Mutations in a minibinder designed against Francisella tularensis SdhE

The target is the FAD assembly factor SdhE from Francisella tularensis subsp. tularensis.

Target sequence: MLIKNNDLIFSSVDKIKYSARRGMLELDIILAPYLNNCYMHEDLANKKLFVEFLTSEDSDMFDWLFKGVTPPQRYQQLIDKIIKEKKKFNQTKLK

Starting binder sequence: SYEERMLAKIIDFLENEEGDKDLARKFKNYASDPEILRLGIIAFERFLESGEAEHLVIVIKLLVN

A model of the two together, with the target as the first chain:
């Protein structure tokens, strides 16, 4: 019995995508490339960090992602990766 | 069609209300992708309901930049 419920929960991309749905369209759009291309390949610690990040208020996430407000230190690398993946996705569509 | 009319309205808004002809041109080019057009229309519909353009402009910039 080595598999934990936490591991099973964080392995379901569909459940994480549902939890990532927000009331702001721009949040849904900027998160999608990370969710689609990166989340399943993150280690457990980074999966848990992303789930914790999703418990943030929409207004805080908006400020961090779009308004230049400095996020908590623990989220800074995650947020940089989310933004980078969105830019990479857009550049792929240009091709 | 509804999509063609809404695309024209979005372009007009970006050019004339926002005064950002470059963003309008980029969106027109990307809107050949049905998903980009769909998301732009949703954002524009929400703008029409709220009267607040900030979220529309951010969405359009996310889609084309």
């Amino acid at each position: 019995m080595l598999i934990k419920n936490n591991d099973l929960i964080f392995s379901s991309v569909d459940k994480i995508k549902y939890s990532a749905r927000r009331g702001m369209l721009e949040l849904d759009i900027i998160l999608a490339p990370y969710l689609n291309n990166c989340y399943m390949h993150e280690d457990l610690a980074n999966k848990k960090l992303f789930v914790e990040f999703l418990t943030s208020e929409d207004s805080d996430m908006f400020d961090w992602l779009f308004k230049g407000v400095t996020p908590p230190q623990r989220y800074q690398q995650l947020i940089d990766k989310i933004i980078k993946e969105k830019k990479k996705f857009n550049q792929t569509k240009l091709k | 069609s509804y999509e063609e009319r809404m695309l024209a309205k979005i372009i007009d808004f970006l050019e004339n209300e926002e005064g950002d002809k470059d963003l309008a041109r980029k969106f027109k080019n990307y809107a050949s992708d049905p998903e980009i057009l769909r998301l732009g229309i949703i954002a524009f519909e929400r703008f029409l309901e709220s009267g607040e353009a900030e979220h529309l402009v951010i969405v359009i910039k996310l889609l084309v930049n």

Every structure and every effect on binding reported here comes from computation, not from experiment.

The first round puts lysine in place of the binder's Ile58, leucine in place of Val59 and glutamine in place of Val64, all on helix 4. Ile58 rests against target Glu26, Phe62 and Phe66, Val59 meets target Leu25, Glu26 and Ile29, and Val64 grazes target Asn90. The variant is predicted to bind far more weakly than its parent, the starting design, which is retained. It cannot be placed reliably on the target. A charge facing aromatic rings is a plausible cause, though the mutations are not tested separately.

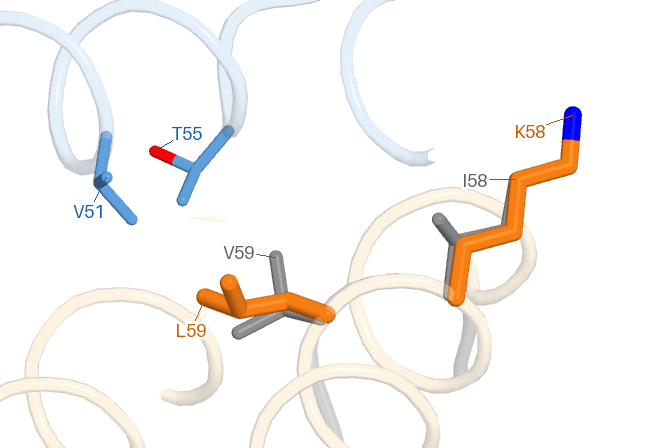
Leucine in place of Val59 and lysine in place of Ile58 are shown near target Val51 and Thr55, with the parent overlaid on the new pose, old side chains gray, new ones orange and target residues blue. The close-ups each come from a single predicted structure, whose polar contacts are dashed; the text counts only contacts that most of the models share.

Round 2 introduces histidine in place of Tyr30, which lies against target Leu94 from helix 2, and lysine in place of Glu49, a helix 3 residue with no lasting target contact. The pair weakens the modelled interaction and is dropped. His30 still meets target Leu94, but binder Leu62 no longer leans on target Lys86. That indirect loss may contribute, although it cannot be assigned to either mutation.

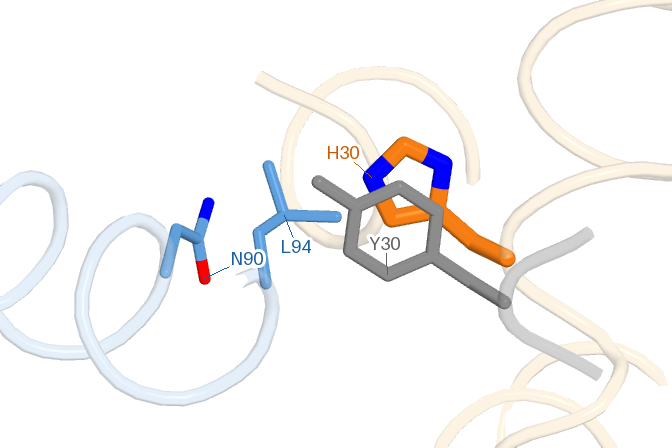
Histidine in place of Tyr30 is shown with target Asn90 and Leu94.

Round 3 again puts histidine in place of Tyr30, beside target Leu94, now with phenylalanine in place of Leu56, a helix 4 residue outside the interface. For this binder, the combination slightly helps predicted binding, and the variant becomes the parent. His30 keeps the contact with target Leu94 and Phe56 finds no steady partner, so the contacts do not explain the gain. The contrast with round 2 points to the accompanying mutations.

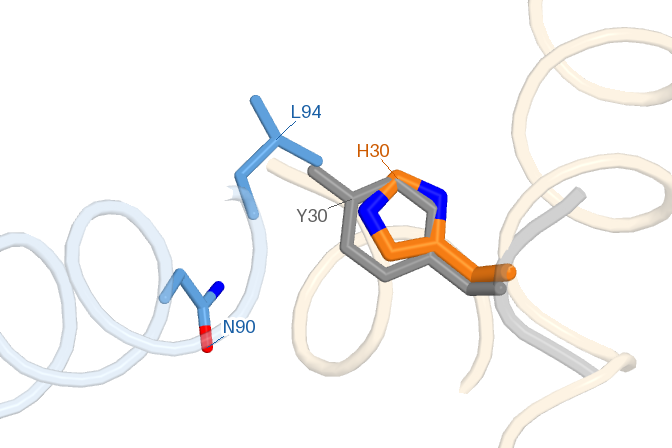
Target Asn90 and Leu94 appear beside histidine in place of Tyr30.

Round 4 tests histidine in place of Leu39, which touches target Ile29 from helix 3, and lysine in place of His55 on helix 4. His55 sits against target Met24, Glu26 and Phe62 and hydrogen-bonds to that glutamate. The variant is expected to bind about as well as the parent and is not adopted. His39 still meets target Ile29, while Lys55 retains target Glu26 and Phe62 but loses Met24 and the hydrogen bond. Among other shifts, binder Arg46 gains a hydrogen bond to the backbone of target Gly23, and binder Asp33 loses its salt bridge to target Lys93. Gains and losses may roughly cancel.

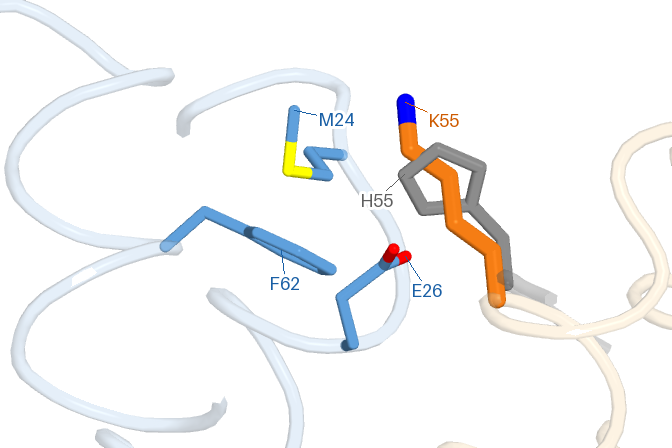
Lysine in place of His55 is shown with target Met24, Glu26 and Phe62.

Round 5 combines serine in place of Asp33, arginine in place of His55 and threonine in place of Leu62. Asp33 pairs with target Lys93 from a loop, and His55 contacts target Met24, Glu26 and Phe62. Leu62, on helix 4, nestles among target Glu26, Ile29, Ile30, Phe66 and Lys86, with backbone hydrogen bonds to target Lys86 and Asn90. These mutations greatly weaken the predicted interaction, and the parent stands. No dependable binding mode emerges. Small, polar threonine probably fills the leucine's largely hydrophobic site poorly, though the other mutations may share responsibility.

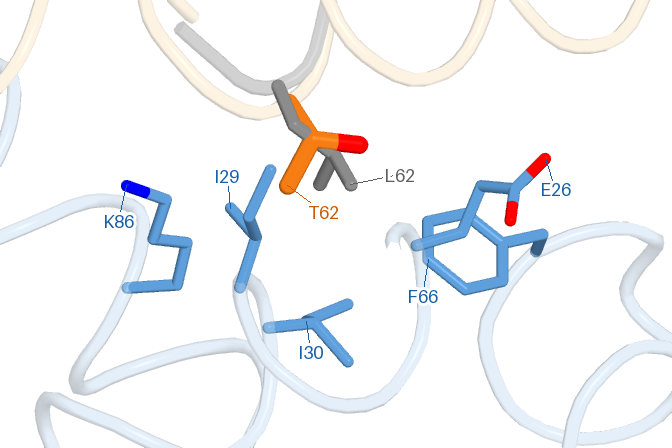
Threonine in place of Leu62 is shown with target Glu26, Ile29, Ile30, Phe66 and Lys86.

Round 6 makes a single mutation at that same site, isoleucine in place of Leu62. For this binder, the change is roughly neutral for computed binding, so leucine stays. Ile62 keeps target Glu26, Ile29, Ile30 and Phe66 and the hydrogen bond to Asn90, but loses Lys86. The site seems to accept a similarly sized aliphatic side chain despite different branching.

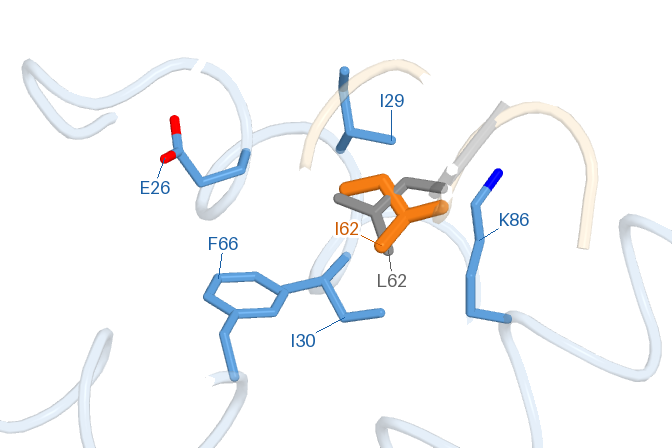
Isoleucine in place of Leu62 is shown with target Glu26, Ile29, Ile30, Phe66 and Lys86.

Round 7 puts phenylalanine in place of Arg46, which brushes target Gly23 and Leu25 from helix 3, and glutamine in place of Leu63, which rests on target Ile29 from helix 4. The variant is expected to bind much more weakly than the parent and is discarded. Its position on the target is uncertain. Losing either hydrophobic cover for target Ile29 or a positive charge near target Glu26 could be responsible.

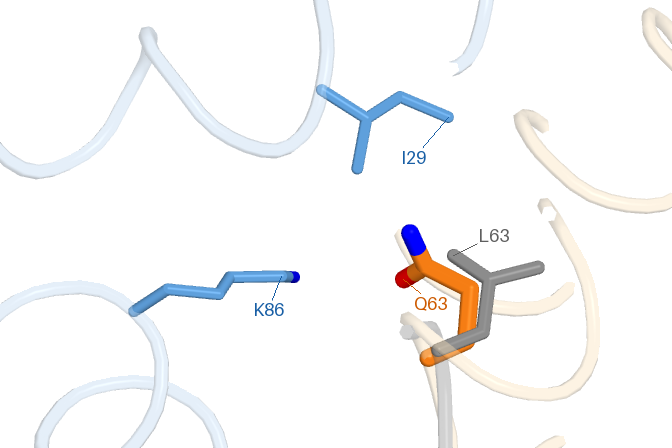
Glutamine in place of Leu63 is shown with target Ile29 and Lys86.

Round 8 introduces valine in place of Glu15 on helix 1 and glutamate in place of Asp22 on helix 2. Neither original residue steadily touches the target. The pair weakens the computed interaction and is not kept. The new side chains also stay off the target, yet binder Leu39 loses target Ile29. Valine's low helix propensity might disturb the fold, but the contacts offer no direct explanation.

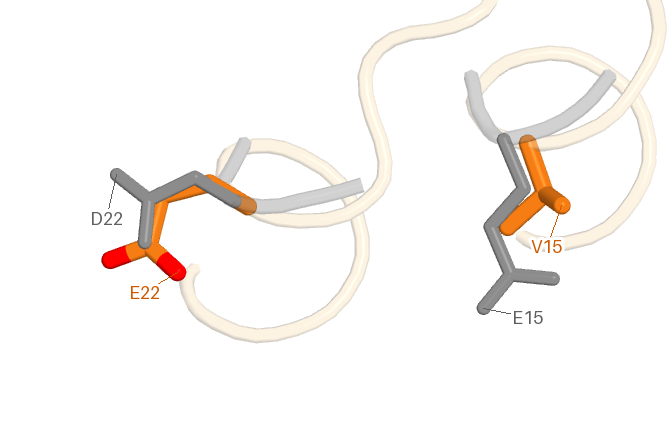
Valine in place of Glu15 and glutamate in place of Asp22 are shown, with no target residue close enough to draw.

Round 9 tests asparagine in place of His55, tryptophan in place of Leu62 and serine in place of Asn65. His55 hydrogen-bonds to target Glu26, Leu62 fills the site around target Ile29, Ile30 and Phe66, and the terminal Asn65 grazes target Asn90. For this binder, the set severely hinders predicted binding, and the parent remains. The model finds no convincing arrangement of the complex. Tryptophan may be too bulky for a site that accepts leucine and isoleucine, although its effect is not isolated.

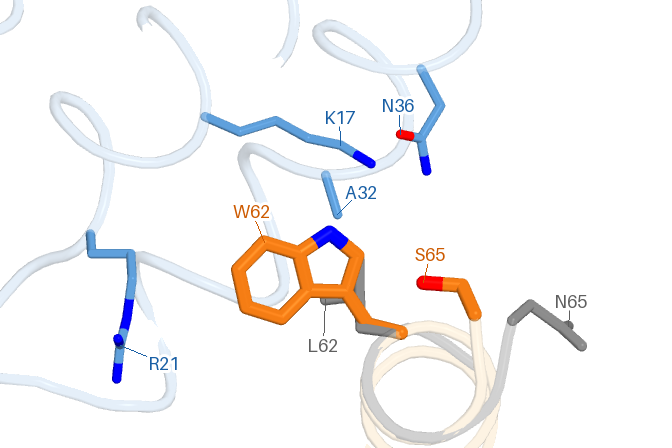
Tryptophan in place of Leu62 and serine in place of Asn65 are shown near target Lys17, Arg21, Ala32 and Asn36, with the parent overlaid on the new pose.

Round 10 puts tryptophan in place of Ala43, a helix 3 residue in marginal contact with target Leu25. The variant is predicted to bind far more weakly than the parent and is set aside. No trustworthy contacts can be assigned. The large indole ring probably has no room here and pushes against the target or the binder's own helices.

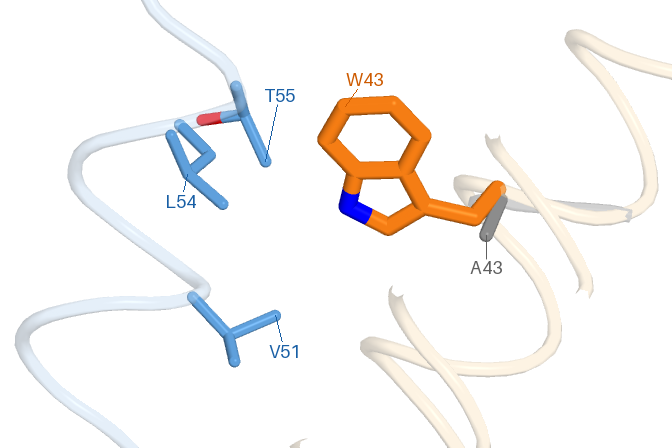
Tryptophan in place of Ala43 is shown near target Val51, Leu54 and Thr55, with the parent overlaid on the new pose.

Round 11 combines glycine in place of the loop residue Ser32, glycine in place of Ala43 and lysine in place of Glu49. Of these, only Ala43 reaches the target, lightly touching Leu25. Together the mutations greatly strengthen the predicted interaction, and all three pass into the new parent. Gly43 still only grazes target Leu25, and Gly32 and Lys49 have no steady target partners. Elsewhere, binder Arg46 forms a salt bridge with target Glu26, while binder Val59 loses target Ile29. A smaller residue 43 may let helix 3 settle more favorably, consistent with the tryptophan result, but no single mutation can be credited.

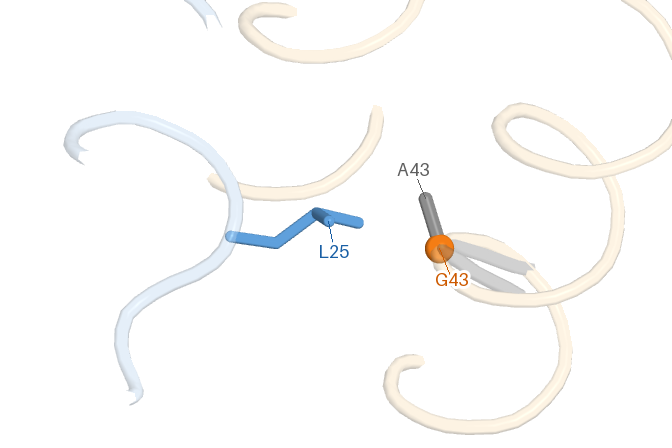
Glycine in place of Ala43 is shown with target Leu25.

Round 12 tests lysine in place of Leu39, which lies against target Ile29. For this binder, the mutation strongly hinders modelled binding and is rejected. Lys39 only skims target Leu25 and Ile29. Binder Arg46 trades its salt bridge for a hydrogen bond to the backbone of target Gly23, and binder Ile36 loses target Lys93. Since histidine held the contact in round 4, the likely problem is a full charge against a hydrophobic patch.

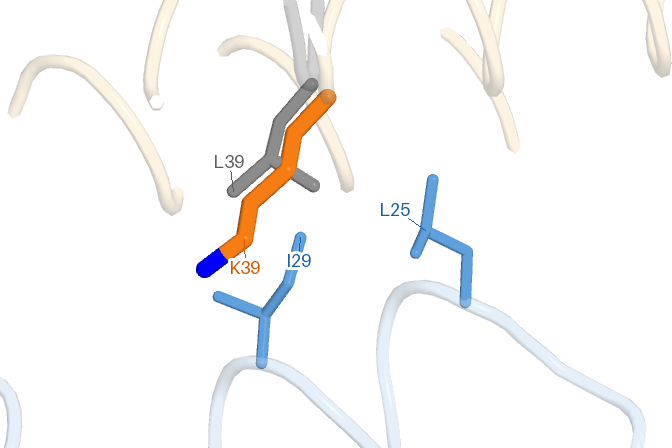
Lysine in place of Leu39 is shown with target Leu25 and Ile29.

Round 13 puts glutamate in place of Leu63, which in this parent only brushes target Ile29, Asn90 and Leu94. The variant is expected to bind much more weakly than the parent, so leucine is retained. Glu63 forms salt bridges with target Lys86 and Lys93, but binder Leu39 loses target Ile29, binder Arg46 loses its salt bridge to target Glu26, and binder His30 shifts from target Leu94 to Lys95. The new charge pairs may draw the binder away from more valuable packing.

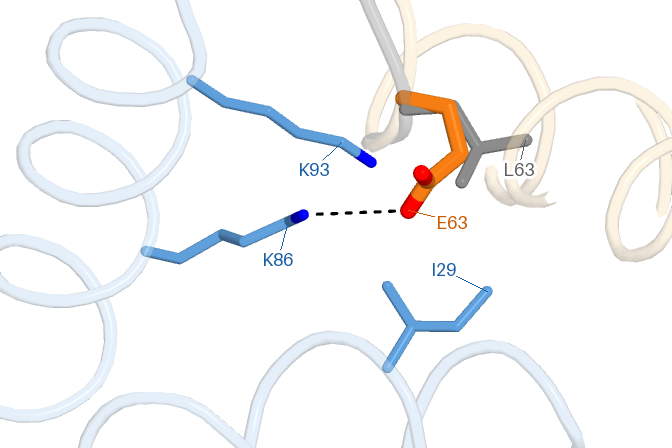
Glutamate in place of Leu63 is shown with target Ile29, Lys86 and Lys93.

Round 14 introduces glutamate in place of Ile42, a helix 3 residue that now scarcely reaches target Leu25. The mutation strengthens the computed interaction and is carried forward. Glu42 and binder Arg46 both settle against target Leu25, and binder Val59 regains target Ile29, although the arginine's salt bridge to target Glu26 disappears. Glutamate's methylene groups can cover a leucine while its charge stays in water, so improved packing plausibly outweighs the lost bridge.

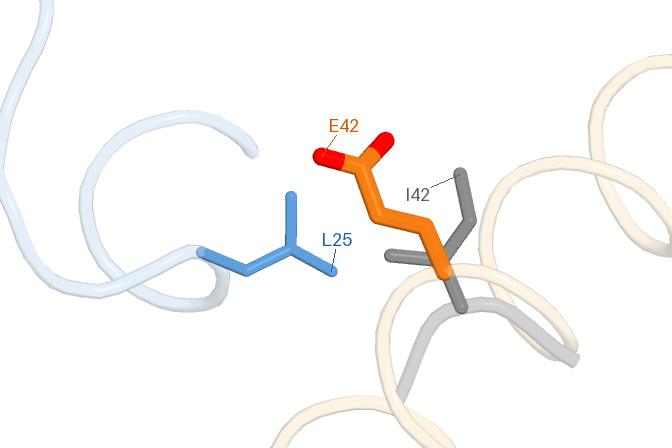
Glutamate in place of Ile42 is shown with target Leu25.

Round 15 puts methionine in place of Arg5 on helix 1 and serine in place of Glu52 in a loop, both without lasting target contacts. For this binder, the pair is about neutral for predicted binding, and the parent is kept. Neither new residue engages the target, which probably explains the result, although binder Val59 slips off target Ile29.

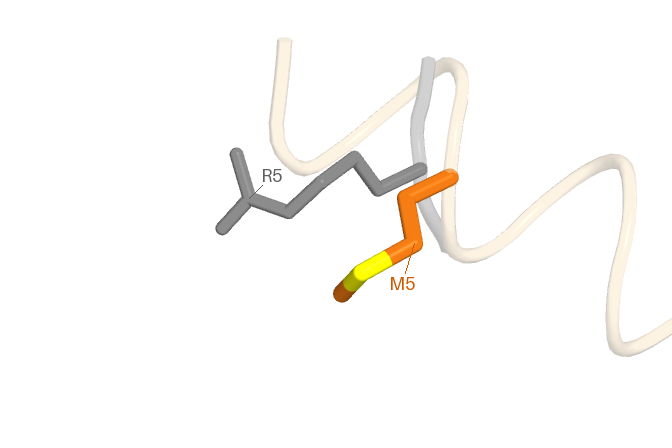
Methionine in place of Arg5 is shown, with no target residue close enough to draw.

The best design overall comes from round 14. It carries His30, Gly32, Glu42, Gly43, Lys49 and Phe56, has a confidently modelled interface, and is predicted to bind far better than the starting design.

Final binder sequence: SYEERMLAKIIDFLENEEGDKDLARKFKNHAGDPEILRLGIEGFERFLKSGEAEHFVIVIKLLVN

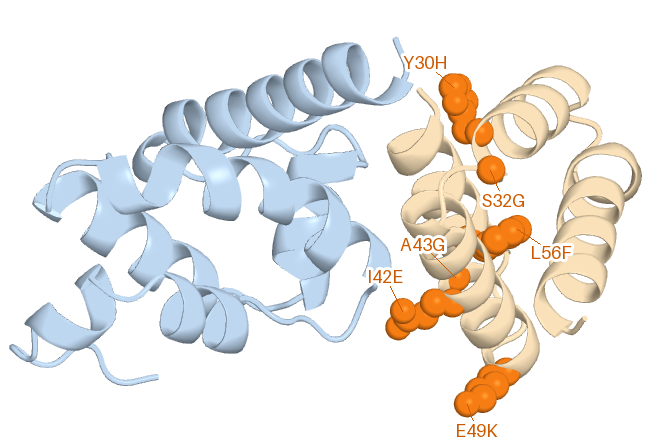
The whole final complex is shown with the target pale blue, the binder pale orange and side chains that differ from the start as orange spheres.

The predictions favor a binder whose helix 4 lays the aliphatic Ile58, Val59 and Leu62 across target Leu25, Glu26, Ile29, Ile30, Phe62 and Phe66, with binder His55 hydrogen-bonding to target Glu26. Isoleucine serves about equally at binder position 62. On helix 3, they favor an uncharged residue 39 against target Ile29, the long side chains of Glu42 and Arg46 against target Leu25, and a very small residue 43. Salt bridges sit at the edges, where binder Asp33 and Glu35 pair with target Lys93 and binder Glu54 with target Lys67. Binder Ile36 and His30 add packing against target Lys93 and Leu94, respectively.

The clearest things to avoid in the binder, each computed alone, are tryptophan at 43, lysine at 39 and glutamate at 63. Combined mutations also caution, less certainly, against charge at 58 and polar or oversized residues at 62. In these models, a new salt bridge does not appear to compensate for disturbed hydrophobic packing.